Side-chain substitutions in an antibody Fv against a peptidase M24 domain

The target is a peptidase M24 domain-containing protein from the Terrabacteria group, with this sequence: MTEHQLAAIVEAAYLGLGGKNNIHYMATTSMQNPRVCVPAQYHSNRILEQGDVLITEISAQVMLGYPGQILRPFAIGSPPTPAYERLYDVAVEAFNRITRVIRAGAKVEEVLDAANYIHAAGYRIYDDLLHSYGGGYLPPILRTRQTSARPAEPFTFLENMTIVVQPNVVSEDERMGVQVGELLQVTSNGVRSLHTYPMRFIQCGNR

The starting Fv, with VH and VL each numbered sequentially, is: VH: EVQLQESGTELVKPGASVKISCKASGYDFTYDSAHWVKQRPEQGLEWIGYIWSDSGVTKYNEKFKVKATLTADQSSSTAYMQLNSLTSEDSAVYFCKRRIVEKPTQEYWGQGTTLTVSS VL: DIELTQSPSSLSASLGGKVTITCKASQDIGAYLGWYQHKPGKGPRLLIHYADILLPGIPSRFRGSGSGRDYSFSISNLEGGDIATYYCLQSDKGYTFGGGTKLEIK

The two are predicted to dock like this:
């Protein structure tokens, strides 16, 4: 199965339910010889193999045009390697730290403080860590303080806004990485997930 | 205890080649990078390049692309740098640095290899 | 192709004092900058990575700051053990050291 064939299967799953593509990013690479650290906009003819990781960012719209979004890594045919387990553990911890500080009234600075964890653990990011989402990719669009071109604009999170928290944790050379996340609703005292799929490094039995 | 042992001091003639080694012990470097750094007296540090020990993938500072060749032997946990067509400009101390993905805040440095190219 | 301009090339300070070293990149390097301490007869030692994050075991009297193209490094409450040459290193596009700063303490 190529990446193109996998993309066709994913697209068929939501098209048959009346959904349509909004963001459909995926990439595969060998966990033993990794060459890709983030989901890719363009799919390739690369054939999926035992020992691959699949890195995804999938967003589809259904009725009323409101999109969902979920990011999960998949281990193909074997468990994650210790290196990929470590990257995943750091990404999930970053996700938890970031989501714990978000509520109506929270400031961007609280998110940037929480996101510092990724660099303190010794890792880089390649992609944005948080963006708002309402029919498109909306501000605030946040990275870490260290990786932003300039200080983040002041922003206060609002009740009922929808955001994606999507920490991306990559190795020093940017050839190895994971990204986890999902669409969340900001509440008066925290966030609520709009998805029920569990946060985990998914192991595909290749059957 | 993690240790990096570089090959010893080398005295070589202009035009020759030399191969410097960097052996790691005391840890399993299943997925690590080996970086090489040149130090000349009064001229500071220059980055030469790196190699991933498991895949053999390399990246070079453009200045050193022709001068240096990096290789690795994963079974012995040893990284190598070959320097070709030696001149007096190549006389320097050469350091190796190793780091693994699981512990990226842990950098390990060799003691340095002194290379003298005498005419 | 990224160049780092490190200043000053040398400096001298008193015990207990404070010094500041700057590093300017030829382009935005996204805070992918580290600070190294190098003493004769030893390998370099990483003190700070990602511009302002101390590595484990490094005293808080060492500090880094900066973003974009402009970075600085300071040492407060100078001790005799701080005599060394200090280097910035960018790791955004390849790897480039700054020219180094020799620190002497009287």
């Amino acid at each position: 199965m190529t990446e193109h064939q996998l993309a066709a299967i994913v697209e068929a799953a939501y098209l048959g339910l009346g959904g349509k593509n909004n963001i459909h990013y995926m990439a595969t690479t060998s966990m033993q010889n990794p060459r890709v650290c983030v989901p890719a906009q363009y799919h390739s003819n690369r054939i999926l193999e035992q020992g691959d990781v699949l890195i995804t960012e999938i967003s589809a719209q259904v009725m009323l045009g409101y999109p969902g979004q979920i990011l999960r890594p998949f281990a193909i045919g074997s468990p994650p390697t210790p290196a990929y387990e470590r990257l995943y553990d750091v990404a999930v911890e970053a996700f938890n730290r970031i989501t714990r500080v978000i509520r109506a009234g929270a400031k961007v600075e609280e998110v940037l403080d929480a996101a510092n964890y990724i660099h303190a653990a010794g890792y880089r990011i390649y992609d944005d860590l948080l963006h708002s989402y309402g029919g498109g990719y909306l501000p605030p669009i946040l990275r870490t303080r260290q990786t932003s071109a300039r200080p983040a604009e002041p922003f206060t999170f609002l009740e009922n806004m929808t955001i994606v928290v999507q920490p991306n944790v990559v190795s020093e050379d940017e050839r190895m990485g994971v990204q986890v996340g999902e669409l969340l609703q900001v509440t008066s005292n925290g966030v609520r997930s709009l998805h029920t799929y569990p946060m985990r490094f998914i192991q595909c039995g290749n059957r | 205890e993690v240790q990096l042992q570089e090959s010893g001091t080398e005295l070589v003639k202009p035009g020759a080649s030399v191969k410097i080694s960097c052996k790691a012990s005391g840890y399993d470097f299943t997925y690590d990078s080996a970086h090489w750094v040149k130090q000349r007296p009064e001229q500071g540090l220059e980055w030469i390049g790196y190699i991933w020990s498991d895949s053999g993938v390399t990246k070079y500072n453009e200045k050193f692309k022709v001068k240096a060749t990096l290789t690795a032997d994963q079974s012995s946990s040893t990284a190598y740098m070959q320097l070709n067509s030696l001149t007096s400009e190549d006389s320097a101390v050469y350091f190796c640095k190793r780091r693994i993905v699981e512990k990226p805040t842990q950098e390990y440095w060799g003691q340095g290899t002194t290379l003298t190219v005498s005419s | 192709d990224i160049e780092l301009t490190q200043s000053p090339s040398s400096l001298s300070a008193s015990l207990g004092g404070k010094v500041t070293i700057t590093c300017k990149a030829s382009q935005d390097i996204g805070a992918y900058l580290g600070w190294y301490q190098h003493k004769p007869g030893k390998g370099p030692r990483l003190l700070i990575h990602y511009a302002d994050i101390l590595l484990p075991g490094i005293p808080s009297r060492f500090r880094g700051s900066g973003s974009g193209r402009d970075y600085s490094f300071s040492i407060s409450n100078l001790e005799g053990g701080d005599i060394a040459t200090y280097y910035c290193l960018q790791s955004d596009k390849g790897y480039t050291f700054g020219g180094g700063t020799k620190l002497e303490i009287k």

Every structure and binding outcome described here is a computational prediction, not a measurement.

The first trial puts lysine in place of VH Arg99, in CDR-H3. The variant is predicted to associate with the target more readily than the parent sequence, meaning the best design so far. Arginine packs against the target's Glu172 and forms a salt bridge with it, whereas lysine keeps only the salt bridge. Elsewhere, VL Tyr32 and VL His49 lose hydrogen bonds to the target's backbone. These contacts do not explain the gain, though they show that either cation can pair with Glu172. VH Lys99 is carried forward.

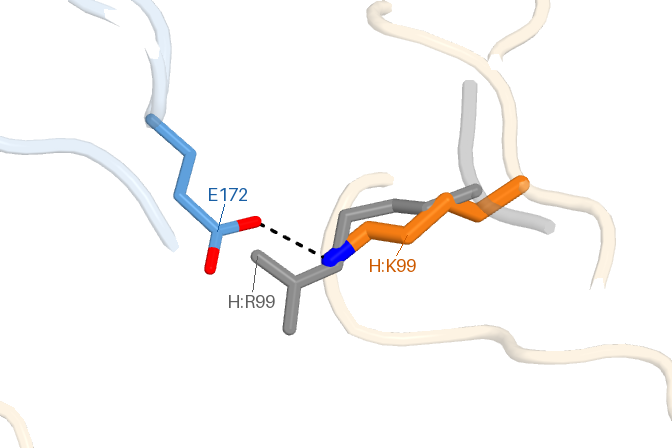
Lysine in place of VH Arg99 near the target's Glu172, with the old side chain gray, the new one orange and target residues blue. In every panel, a dashed line is a polar contact in that particular model; the text follows the consensus of the predictions, so the two can differ.

The second trial puts tyrosine in place of VH Ser33 and lysine in place of VL Gly30. This variant is predicted to perform far better than the parent sequence. The serine has no stable contact, but tyrosine reaches the target's Asp173, packing against it and forming a hydrogen bond. VH Trp52 gives up that same role and settles against the target's Asn33 and Pro34, while VH Tyr31 gains a hydrogen bond to the target's Thr81. VL Lys30 only grazes the target's Gln146 and Thr147. The tyrosine, whose hydroxyl suits a carboxylate, looks the likelier contributor, although neither substitution is tested alone. Both are carried forward.

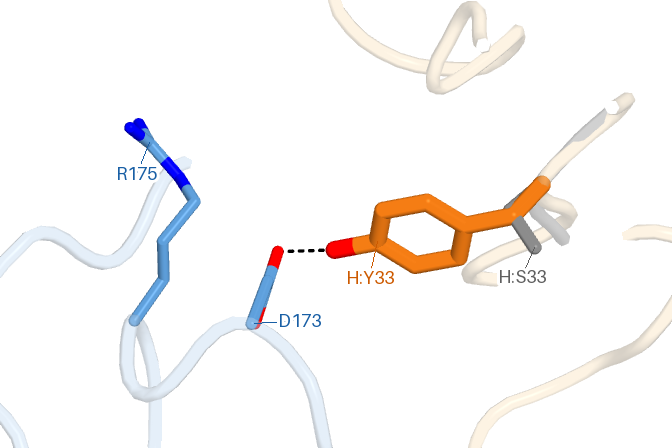
Tyrosine in place of VH Ser33, with the target's Asp173 and Arg175.

The third trial puts asparagine in place of VL Lys30, threonine in place of VL Ala31 and histidine in place of VL Tyr50. The prediction is a large regression from the parent sequence. VL Asn30 now packs against the target's Gln146, but VL Thr31 mostly loses the contact that alanine makes there. Histidine, like tyrosine, lies against the target's His119. These local changes are modest, yet the binder shifts on the target, and VH loses contacts with the target's Thr81, Asn33 and Ser171. Substitutions in one chain can apparently unsettle the other. The parent sequence stays.

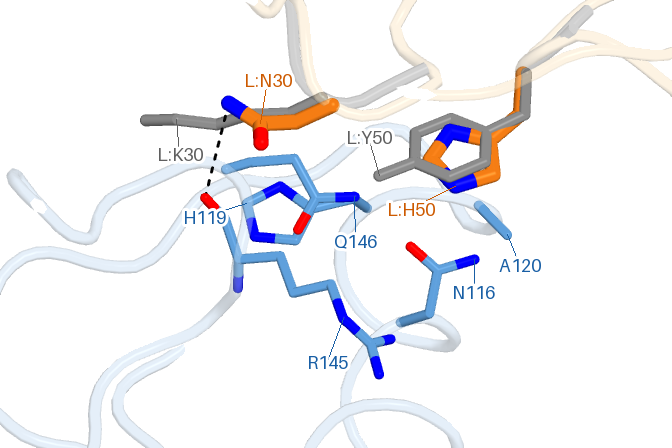
Histidine in place of VL Tyr50 and asparagine in place of VL Lys30 near the target's His119 and Gln146, with the old binder laid onto the new pose.

The fourth trial puts lysine in place of VL Tyr32, phenylalanine in place of VL Tyr50 and valine in place of VL Ile53. Predicted binding is weakened relative to the parent sequence. VL Lys32 forms a salt bridge with the target's Glu174, but it also brings a positive charge close to the target's Arg124, where tyrosine offers a neutral ring. VL Phe50 broadens its contacts, while the shorter VL Val53 no longer reaches the target's Ala120. Repulsion from Arg124 may outweigh the new contacts, though the three effects cannot be separated. None is kept.

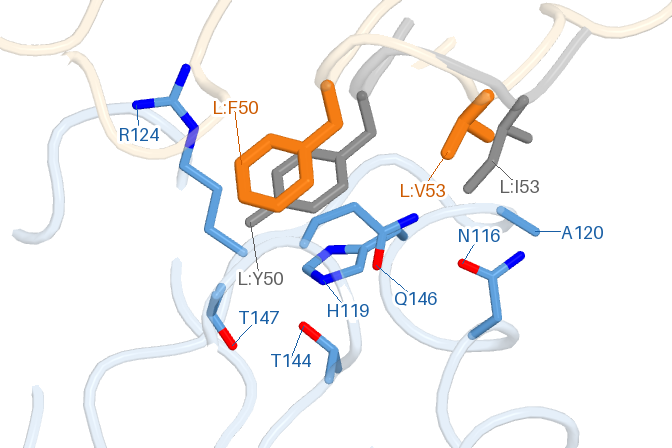
Phenylalanine in place of VL Tyr50 and valine in place of VL Ile53, with target residues including His119, Ala120, Arg124 and Gln146.

The fifth trial puts leucine in place of VH Val101, phenylalanine in place of VL Tyr32 and asparagine in place of VL Ser91. With these substitutions, predicted affinity climbs. Leucine retains valine's packing against the target's Ala83, Ser171 and Met176 and extends it to Leu87 and Tyr123, as a longer aliphatic chain can in a largely nonpolar patch. VL Phe32 stays on the target's Arg124 and adds His119 and Thr147. VL Asn91 keeps a backbone hydrogen bond to Arg124, while its side chain bonds to the target's Glu172, where serine's bonds to Arg124. Each change is plausibly helpful, and the credit belongs to the set. All three enter the parent sequence.

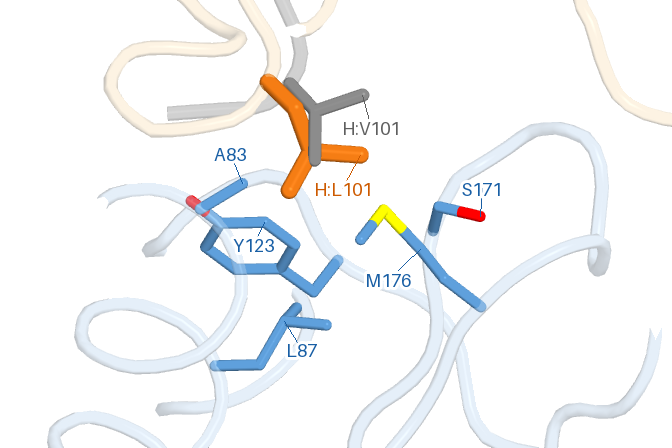
Leucine in place of VH Val101, among the target's Ala83, Leu87, Tyr123, Ser171 and Met176.

The sixth trial puts serine in place of VL Phe32 and phenylalanine in place of VL Tyr95. This leaves the modelled hold on the target far looser than that of the parent sequence. Serine makes none of the ring's contacts with the target's His119, Arg124 and Thr147. VL Phe95 still packs against the target's Glu172 but has no hydroxyl to hydrogen-bond with it. Either loss could account for the decline, and both substitutions are dropped.

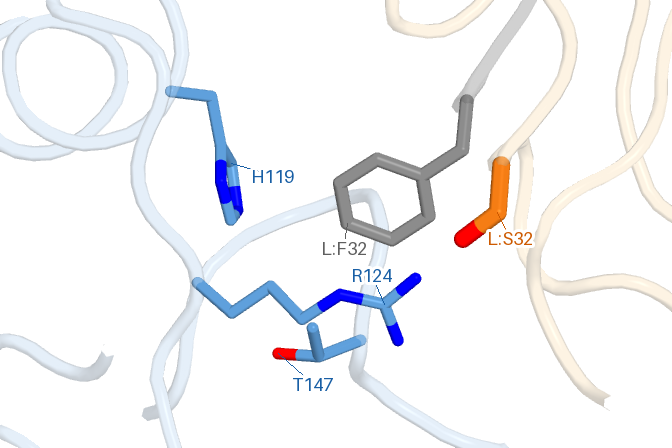
Serine in place of VL Phe32, with the target's His119, Arg124 and Thr147.

The seventh trial puts glutamate in place of VH Tyr31 and arginine in place of VH Tyr33. The variant is predicted to associate far less readily than the parent sequence. No reliable binding arrangement emerges, so only the old contacts can guide us. VH Tyr31 hydrogen-bonds to the target's Thr81 and Met31 backbone and packs against Ala83 and Met176, a partly nonpolar setting that probably disfavors a carboxylate. Arginine might seem a natural partner for the target's Asp173, but complementary charge does not rescue this pair. Both tyrosines stay.

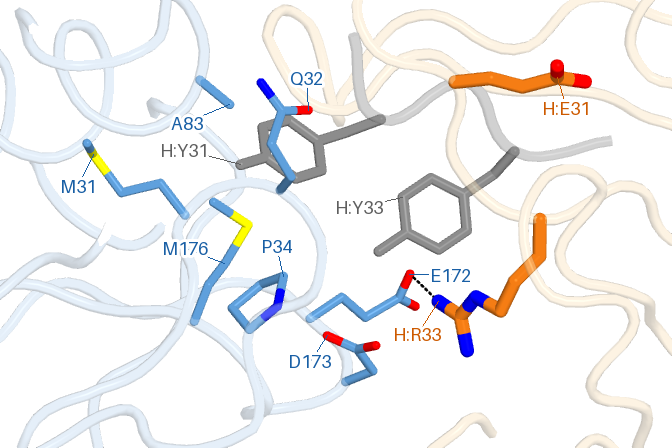
Glutamate in place of VH Tyr31 and arginine in place of VH Tyr33, with target residues including Met31, Ala83, Asp173 and Met176.

The eighth trial puts arginine in place of VH Tyr31, valine in place of VH Trp52 and arginine in place of VL Ala31. In the model, it performs far worse than the parent sequence. VH Arg31 trades all the tyrosine's contacts for a hydrogen bond to the backbone of the target's Gln32. Valine cannot cover the target's Asn33, Pro34 and Arg175 as tryptophan does, and VL Arg31 only brushes the target's Gln146. Lost aromatic packing is a reasonable explanation, and nothing is carried forward.

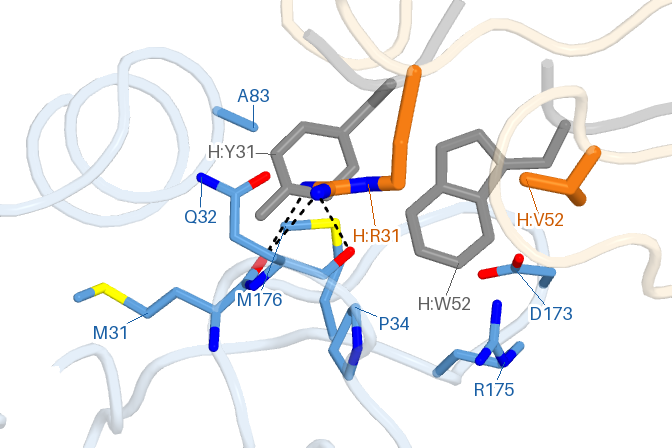
Arginine in place of VH Tyr31 and valine in place of VH Trp52, with target residues including Gln32, Pro34, Asp173 and Arg175.

The ninth trial puts aspartate in place of VH Ser55, tryptophan in place of VL Phe32 and serine in place of VL Asp92. The computed result is a steep regression from the parent sequence. VH Asp55, replacing a nearly uninvolved serine, forms a salt bridge with the target's Arg175, but VH Val57 loses its packing on that residue. VL Trp32 exchanges the target's Thr147 for Tyr123, and VH Leu101 loses contact with that same tyrosine. VL position 92 hardly meets the target in either form. The new contacts may simply displace better ones. The parent sequence is unchanged.

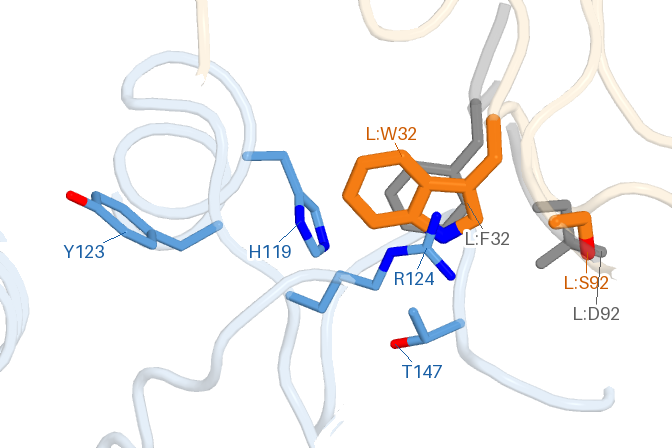
Tryptophan in place of VL Phe32 and serine in place of VL Asp92, with the target's His119, Tyr123, Arg124 and Thr147.

The tenth trial puts tyrosine in place of VH Trp52 and lysine in place of VL Asn91. Predicted binding is greatly weakened, and the model cannot place the variant with confidence. Tyrosine offers a smaller ring to the target's Asn33, Pro34 and Arg175, while lysine removes the amide that bonds to the target's Glu172. This trial alone cannot say which matters, and neither is retained.

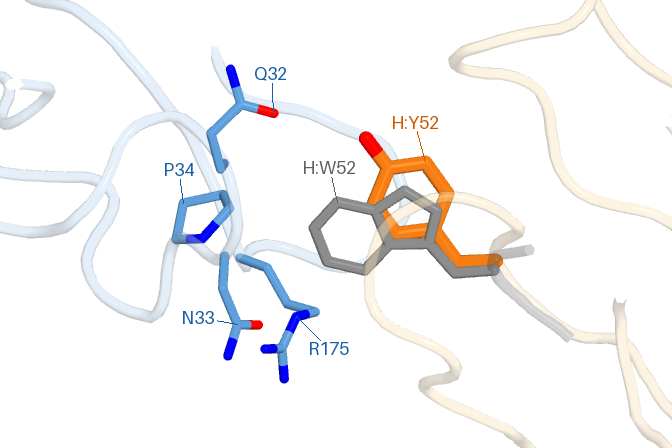
Tyrosine in place of VH Trp52 near the target's Asn33, Pro34 and Arg175, with the variant laid onto the earlier design's pose.

The eleventh trial puts arginine in place of VL Tyr50, histidine in place of VL Asn91 and tryptophan in place of VL Tyr95. Expected affinity falls sharply, with no dependable structure for the complex. In the parent sequence, VL Tyr50 rests on the target's His119 and Gln146, and the other two residues both hydrogen-bond to its Glu172. Enlarging both partners of that glutamate may crowd the site, though the arginine could also be responsible. All three are discarded.

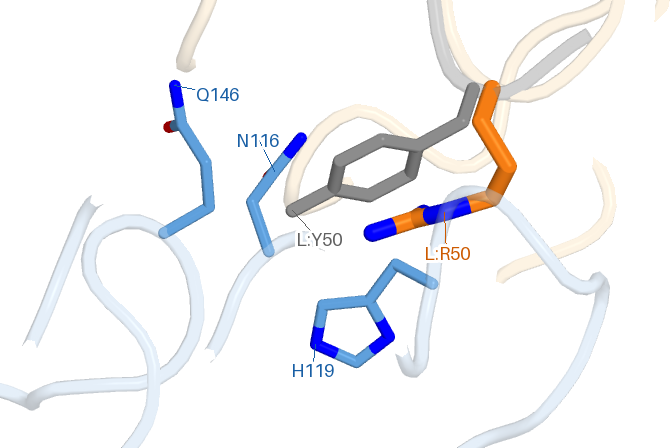
Arginine in place of VL Tyr50 near the target's Asn116, His119 and Gln146, with the variant laid onto the earlier design's pose.

The twelfth trial puts lysine in place of VL Asn91 on its own. It leaves the predicted hold far looser, again without a trustworthy arrangement. Asparagine bridges the target's Arg124 and Glu172. Lysine could in principle pair with the glutamate, but VH Lys99 already does, and Arg124 is close by. The position probably needs a small, neutral polar residue such as serine or asparagine. Because lysine alone is so damaging, the tenth trial tells us little about tyrosine at VH position 52. VL Asn91 stays.

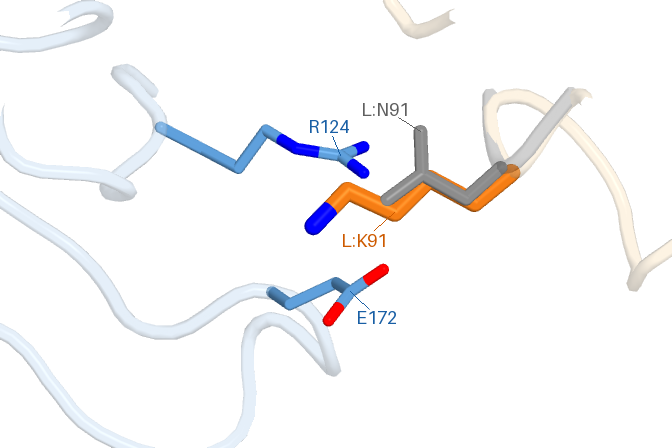
Lysine in place of VL Asn91 near the target's Arg124 and Glu172, with the variant laid onto the earlier design's pose.

The thirteenth trial puts tyrosine in place of VH Pro104, serine in place of VL Lys30 and glutamate in place of VL Phe32. The variant is predicted to associate much less readily, and its position on the target is uncertain. The proline packs against the target's Gly122 and Tyr123 and may help shape CDR-H3, while VL Lys30 by now packs against the target's Thr147. Glutamate could complement the target's Arg124, but it sacrifices the ring that lies against it. The cause remains unresolved, and the parent sequence stands.

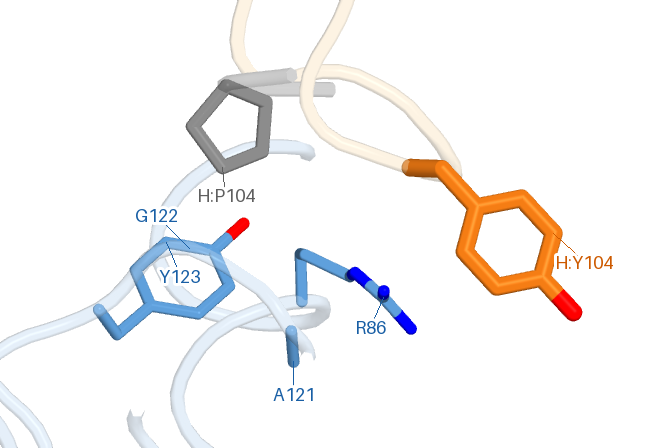
Tyrosine in place of VH Pro104 near the target's Arg86, Gly122 and Tyr123, with the variant laid onto the earlier design's pose.

The fourteenth trial puts leucine in place of VH Glu102. This variant is predicted to perform far worse than the parent sequence. Leucine keeps the packing and backbone hydrogen bond to the target's Arg86, but loses the packing on Ala83 and the backbone hydrogen bond to Tyr123. VH Tyr31 also loses its contacts with the target's Met31, Thr81 and Met176, and a few new contacts elsewhere do not compensate. Glutamate may help seat the loop, and its charge should suit the neighboring arginine, although no salt bridge is modelled. The leucine is not kept.

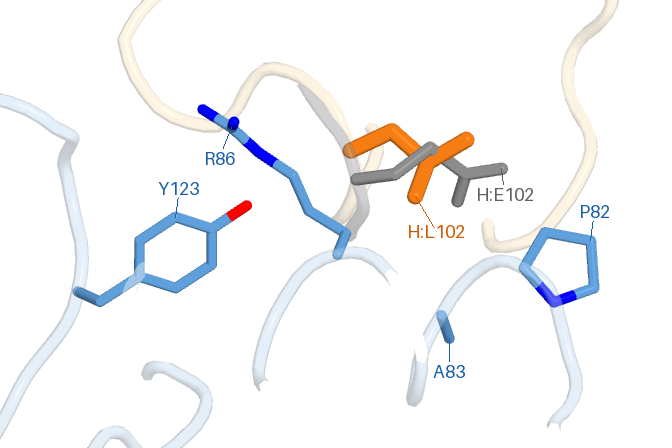
Leucine in place of VH Glu102, with the target's Pro82, Ala83, Arg86 and Tyr123.

The best design overall comes from the fifth trial. It carries VH Tyr33, Lys99 and Leu101 with VL Lys30, Phe32 and Asn91, has a confidently modelled interface, and is predicted to bind far better than the starting design.

Its sequence is: VH: EVQLQESGTELVKPGASVKISCKASGYDFTYDYAHWVKQRPEQGLEWIGYIWSDSGVTKYNEKFKVKATLTADQSSSTAYMQLNSLTSEDSAVYFCKRKILEKPTQEYWGQGTTLTVSS VL: DIELTQSPSSLSASLGGKVTITCKASQDIKAFLGWYQHKPGKGPRLLIHYADILLPGIPSRFRGSGSGRDYSFSISNLEGGDIATYYCLQNDKGYTFGGGTKLEIK

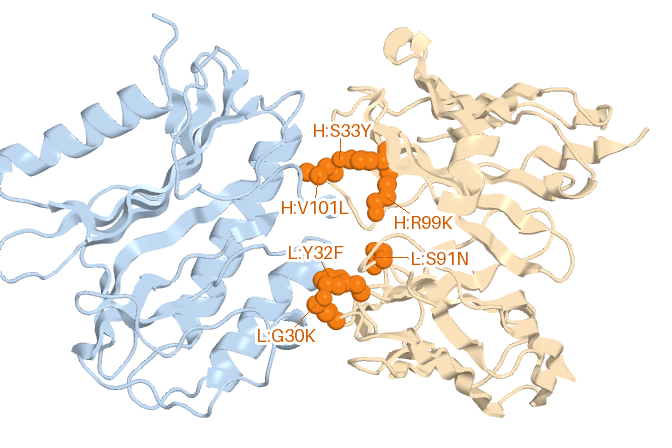
The whole final complex, with the target pale blue, the binder pale orange and the side chains that differ from the start as orange spheres.

Against this target, the predictions favor aromatic side chains at VH Tyr31, Tyr33 and Trp52, which between them cover the target's Met31, Asn33, Pro34, Asp173, Arg175 and Met176. In CDR-H3 they favor leucine at 101 for the nonpolar patch around the target's Leu87, glutamate at 102 beside its Arg86, and proline at 104 against its Gly122. The target's Glu172 is best served by VH Lys99 together with the neutral hydrogen-bond donors VL Asn91 and Tyr95. Its His119 and Arg124 region suits the six-membered rings of VL Phe32 and Tyr50.

The predictions argue against trading these rings for small or charged residues, bringing lysine near the target's Arg124, making VH position 102 hydrophobic, or gaining a salt bridge at the cost of existing packing. Only the preferences at VH 99, VH 102 and VL 91 are backed by single substitutions, and the rest are inferred from combinations.